# Fitting a nanobody to a hemerythrin-like protein

How does a binder grip a helical surface where charged side chains lie beside hydrophobic ones? Covering nonpolar atoms is usually favorable, but covering a charge strips away its water, a cost that a polar partner must repay. This is the problem posed by our target, a hemerythrin-like domain-containing protein from Pseudomonadota.

Target sequence: MLSYDELHAQNDHITELTNTLRLLLTDRLLCDSHITAELFCRYVDAVKEHLEITDKKLYTQMLTSADQQVTTVANRFMGGSKEIKRIFNDFVKKWCNMKKQQLMVADYEEFARITDGMFDMVLDRIQDEVEHLYPMLRKVRGDDKYAA

Starting nanobody: QVQLVESGGGLVQAGGSLRLSCAVSGRISSDSVIGWFRQAPGKEREFVATISVRNDFALYADSVKGRFTISRDTAKNMVFLQMNSLKIEDTALYYCAVLPRRFGISFLLSEQYAYWGQGTQVTVSS

Every structure and binding effect here is computed rather than measured. Numbering runs sequentially along each chain and follows no antibody scheme.

At the start, the binder's CDR2 loop sets R54 and N55 against target D116 and D120, with F57 and L59 on nonpolar patches. Its CDR3 loop contributes R102, F103, I105, L108 and L109, while framework residues D62 and K65 pair with target R86 and D90. Each candidate is made from the running best and compared with it.

## L59→M

Is the L59→M candidate expected to keep, gain or lose binding?

Result: Likely to lose a great deal, so L59 stays. This leucine rests against target I87, and with methionine the binder cannot be placed reliably. A branched side chain may fit there better than a flexible one.

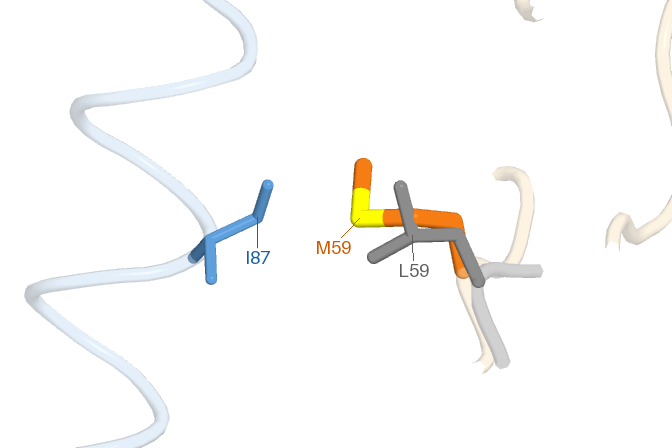
L59→M beside target I87, with the old side chain gray, the new one orange and the target blue. Throughout, dashed lines are the polar contacts of just the one model drawn; the text goes by what most predictions agree on, which may be fewer bonds.

## R102→P, I105→V and L108→F

A colleague thinks R102→P, I105→V and L108→F together weaken predicted binding. Do you agree?

Result: No, predicted binding is stronger, and this becomes the running best. Binder R102 gives up salt bridges to target D120 and D124, leaving a proline that grazes D128. Binder I105 lies against target G80 and I84, whereas valine only brushes G80 and E83. Binder F108 extends leucine's contact with target E83 to R86 and I87 and adds a backbone hydrogen bond to E83.

The pose also shifts. Binder R54 trades target D116 for D124 and escapes the like charge of R22, binder N55 loses its bond to D116, and binder F103 reaches target R76 and F77. This candidate alone cannot apportion the credit.

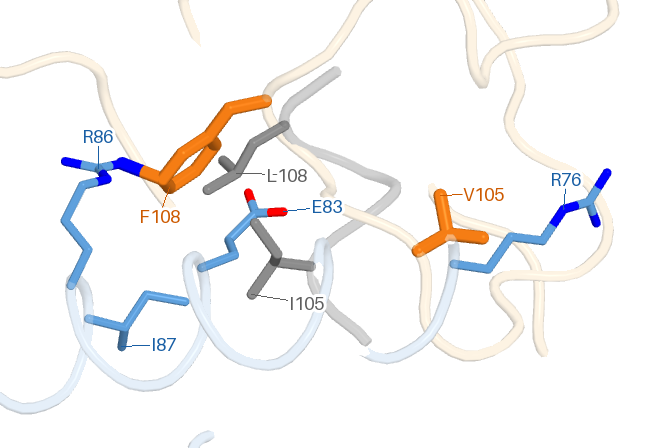
I105→V and L108→F with target R76, E83, R86 and I87, the old binder laid onto the new pose.

## F103→W

Good or bad for predicted binding: F103→W?

Result: Neither, and F103 stays. The binder's phenylalanine contacts target V73, R76, F77 and H132. Tryptophan exchanges V73 for D128 and adds a backbone hydrogen bond to R76. The site appears to accept a larger ring without rewarding it.

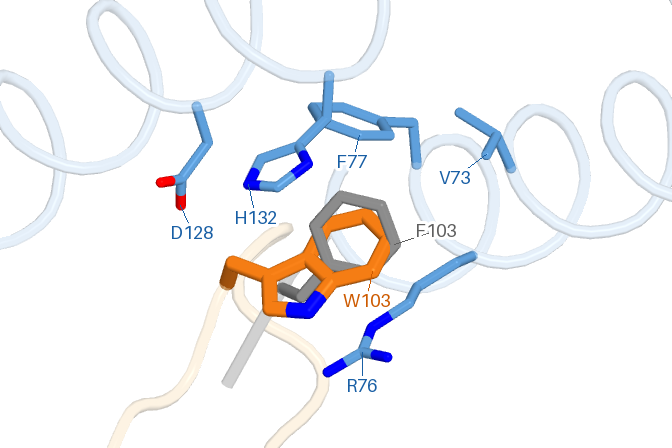
F103→W among target V73, R76, F77, D128 and H132.

## F103→M and F107→V

Should we expect F103→M with F107→V to keep, gain or lose binding?

Result: A large loss is predicted, and neither mutation is kept. Binder F103 covers the patch around target F77, while F107 lies on target M121 and makes a backbone hydrogen bond to E83. Without these rings, no dependable pose emerges. Either mutation could be responsible.

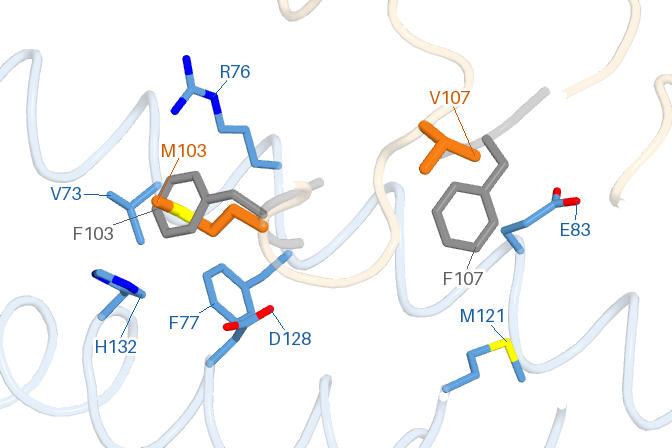
F103→M and F107→V with target V73, R76, F77, E83, M121, D128 and H132.

## F108→K

Is it true, as a colleague suspects, that the F108→K candidate is predicted to bind more poorly?

Result: Yes, far more poorly, so F108 stays. Lysine forms a salt bridge with target E83, but gives up the ring's packing on R86 and I87 and brings a positive charge near R86. Binder F107 also loses its hydrogen bond to E83. These costs seem to outweigh the gains, even with a new salt bridge from binder R101 to target E131.

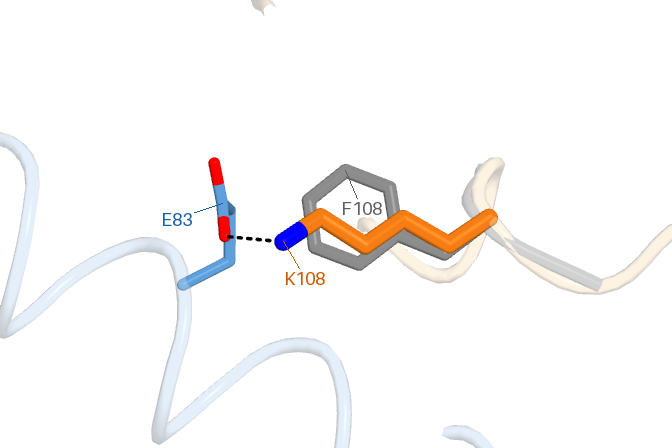
F108→K beside target E83, the old binder laid onto the new pose.

## F57→V

Is F57→V good or bad for modelled binding?

Result: Very bad, and it is dropped. Binder F57 lies over target G117 and M118, and the valine candidate has no trustworthy placement. Glycine leaves a helix surface open for a flat ring, which short, branched valine probably cannot replace.

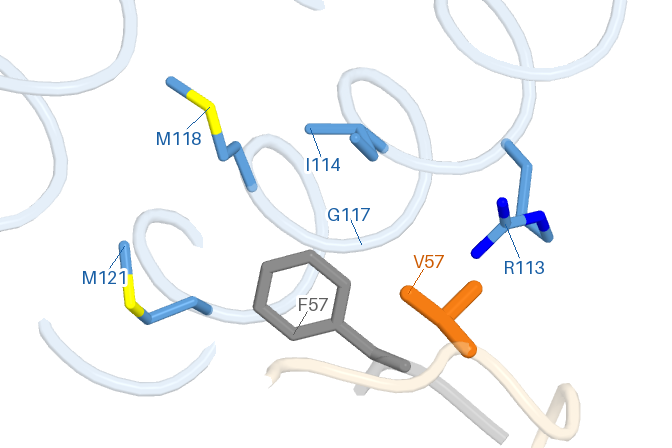
F57→V with target R113, I114, G117, M118 and M121.

## F108→I

Would you expect binding to hold, rise or fall with F108→I?

Result: It is predicted to fall, so the running best stands. Isoleucine still touches target E83 but loses the backbone hydrogen bond and the contacts with R86 and I87. Binder F103 picks up target D128, apparently too little to compensate. Hydrophobicity alone seems insufficient at binder position 108.

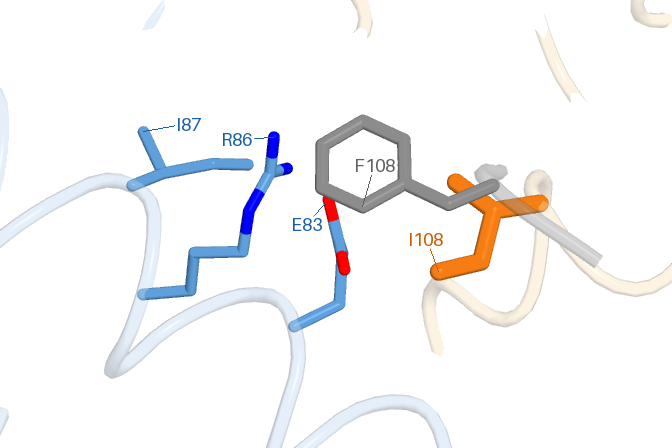
F108→I with target E83, R86 and I87.

## F108→L

Your colleague expects F108→L to bind more poorly than the running best. Does the prediction agree?

Result: Yes, predicted binding weakens, and F108 is retained. Leucine preserves both the packing and the backbone hydrogen bond at target E83, yet misses R86 and I87. This reversal isolates one of the earlier three mutations and suggests that phenylalanine's wider reach matters.

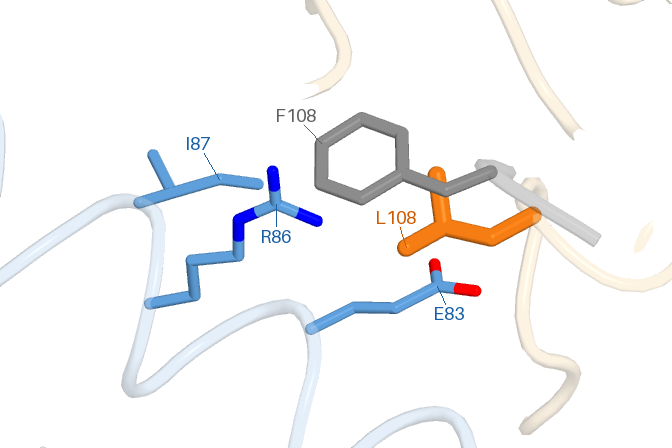
F108→L with target E83, R86 and I87.

## F57→H and F108→W

Good or bad for computed binding: F57→H with F108→W?

Result: Very bad, and both are discarded. The binder's phenylalanines cover the patches around target M118 and I87, but their replacements yield no reliable complex. Histidine is more polar and tryptophan bulkier, and either change might spoil the fit.

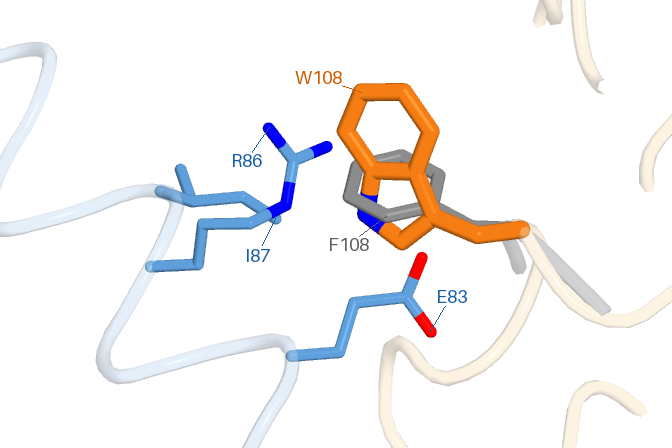
F108→W with target E83, R86 and I87, the candidate laid onto the earlier design's pose.

## G104→Y and S106→R

Is a candidate with G104→Y and S106→R likely to keep, gain or lose binding?

Result: Likely to lose heavily, so neither is carried forward. Binder G104 skims target R76, F77, G80, R125 and D128, while S106 skims target G79, G80 and E83. The new pose is too uncertain to read. Tyrosine may lack room, or arginine may be repelled by nearby target arginines.

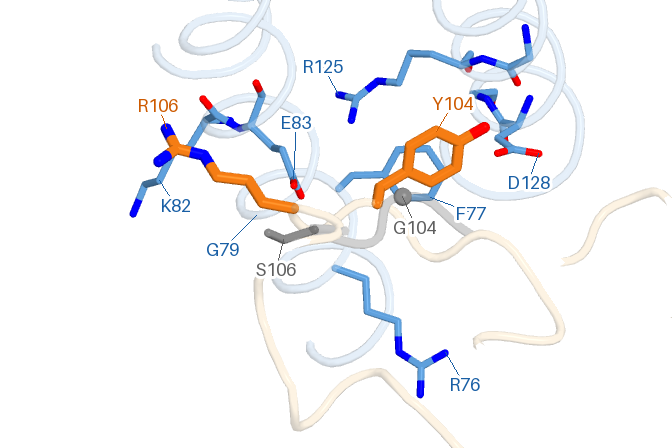
G104→Y and S106→R with target R76, F77, G79, K82, E83, D124, R125, D128 and E129, the candidate laid onto the earlier design's pose.

## F57→Y, P102→L and F108→P

Do F57→Y, P102→L and F108→P lower predicted binding, as a colleague believes?

Result: Yes, sharply, and the running best is unchanged. Binder F57 and F108 sit on target M118 and I87 respectively, and P102 grazes target D128. The candidate finds no convincing pose. Losing the ring at 108 is a plausible cause, but the other mutations may contribute.

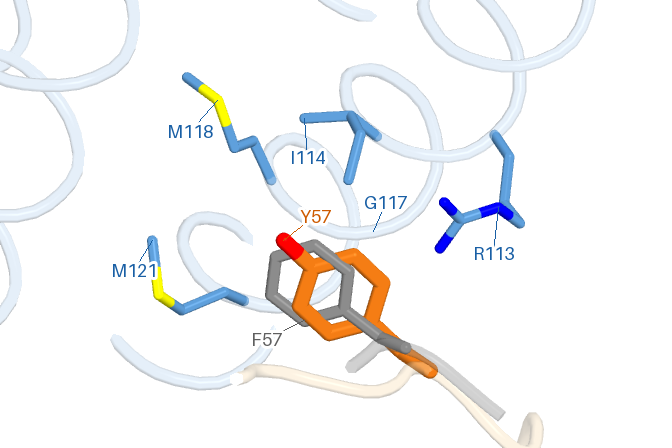
F57→Y with target R113, I114, G117, M118 and M121.

## R54→K and F108→W

Taken together, are R54→K and F108→W good or bad for predicted binding?

Result: Bad, and neither is adopted. Lysine preserves arginine's salt bridge to target D124. Tryptophan, despite its size, contacts only target E83, losing R86, I87 and the backbone hydrogen bond. Binder F107 loses its bond to E83 too, although V105 gains packing on target G80. The contacts point toward tryptophan's shape without clearing lysine.

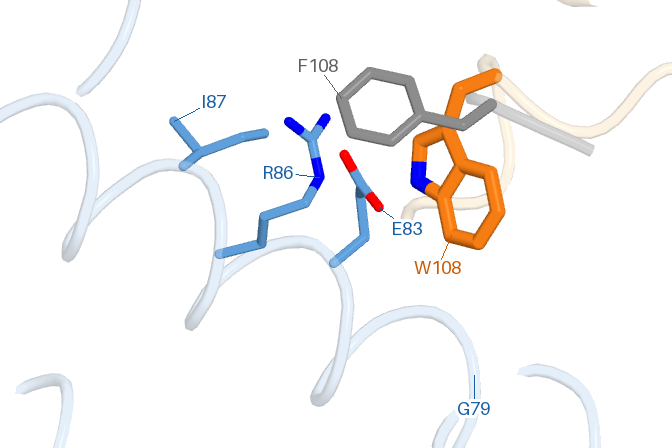
F108→W with target G79, E83, R86 and I87.

## S106→M

What is expected of S106→M: binding kept, gained or lost?

Result: A gain is predicted, giving a new running best. Serine only brushes target G79, G80 and E83, whereas methionine settles against R76, G79 and G80. Its long, uncharged chain probably covers helix surface that the glycines leave exposed.

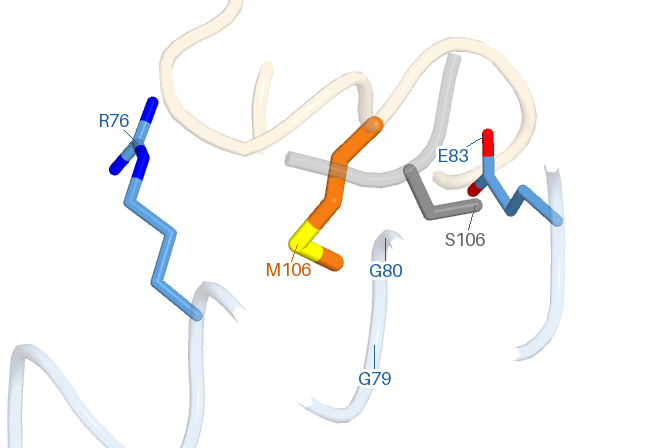
S106→M with target R76, G79, G80 and E83.

## F103→L and L109→D

A colleague predicts poorer binding from F103→L with L109→D. What is your opinion?

Result: Modelled binding is stronger, and both mutations join the running best. In the current pose, binder F103 contacts target R76, D128 and H132; leucine keeps these and adds F77. Binder position 109 hardly meets target E83 before or after, so the contacts do not explain any effect of aspartate. Leucine may fit better, but its contribution is not isolated.

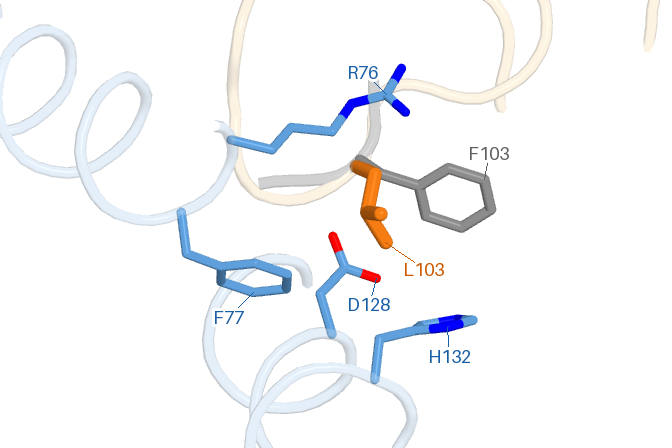
F103→L among target R76, F77, D128 and H132.

## P102→R and M106→L

Good or bad for expected binding: P102→R with M106→L?

Result: Very bad, so P102 and M106 remain. Proline grazes target D128, while arginine regains its salt bridges to D120 and D124. Leucine keeps methionine's contact with target R76 but leaves G79 and G80. Lost packing, lost proline rigidity or both may outweigh the restored charge pairs.

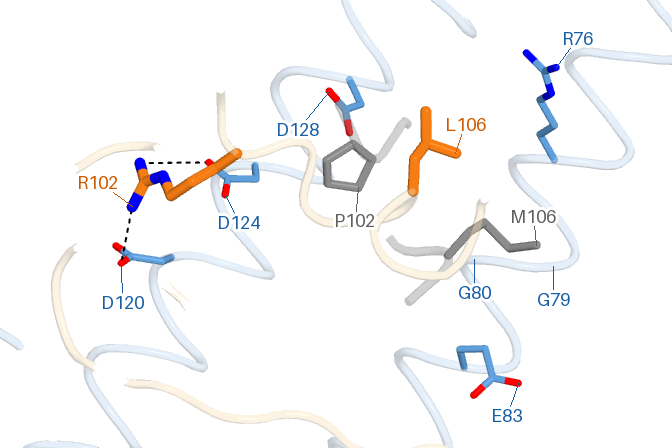
M106→L and P102→R with target R76, G79, G80, E83, D120, D124 and D128.

## The final design

The overall best carries R102→P, F103→L, I105→V, S106→M, L108→F and L109→D, all in CDR3. It is predicted to bind far better than the starting nanobody, and its interface is modelled with confidence.

Final sequence: QVQLVESGGGLVQAGGSLRLSCAVSGRISSDSVIGWFRQAPGKEREFVATISVRNDFALYADSVKGRFTISRDTAKNMVFLQMNSLKIEDTALYYCAVLPRPLGVMFFDSEQYAYWGQGTQVTVSS

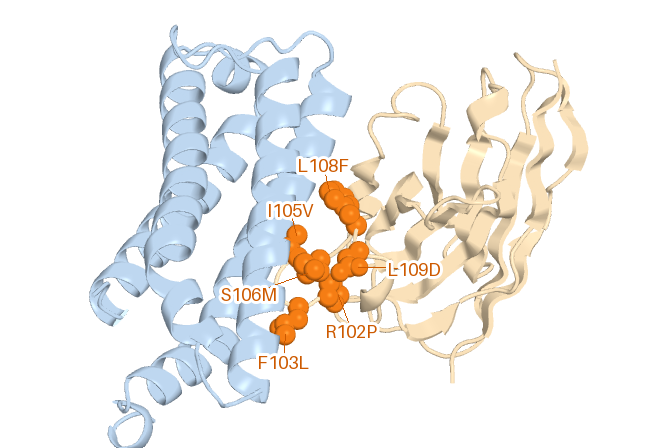
The whole final complex, with the target pale blue, the binder pale orange and side chains that differ from the start as orange spheres.

## What this target wants

The predictions favor well-fitted nonpolar side chains in CDR3. The clearest cases are binder F108, spanning target E83, R86 and I87, and binder M106, covering target G79 and G80. Binder position 103 accepts leucine or a large aromatic side chain near target F77 and H132. Binder V105 and F107 meet target M121, while in CDR2, F57 covers target G117, M118 and M121 and L59 rests on target I87.

Polar contacts complete the modelled interface. Binder R54, N55, K65 and Q112 pair with target D124, D120, D90 and R76 respectively. Backbone hydrogen bonds link binder G104 to target R125 and D128, and binder F107 and F108 to target E83.

In the binder, the predictions disfavor valine at 57, methionine at 59, and lysine, isoleucine or leucine at 108. Enlarging G104, shrinking F107 and placing tryptophan at 108 look risky, though each is tested only alongside other mutations. Above all, the predictions argue against trading close packing for salt bridges, even on so charged a surface.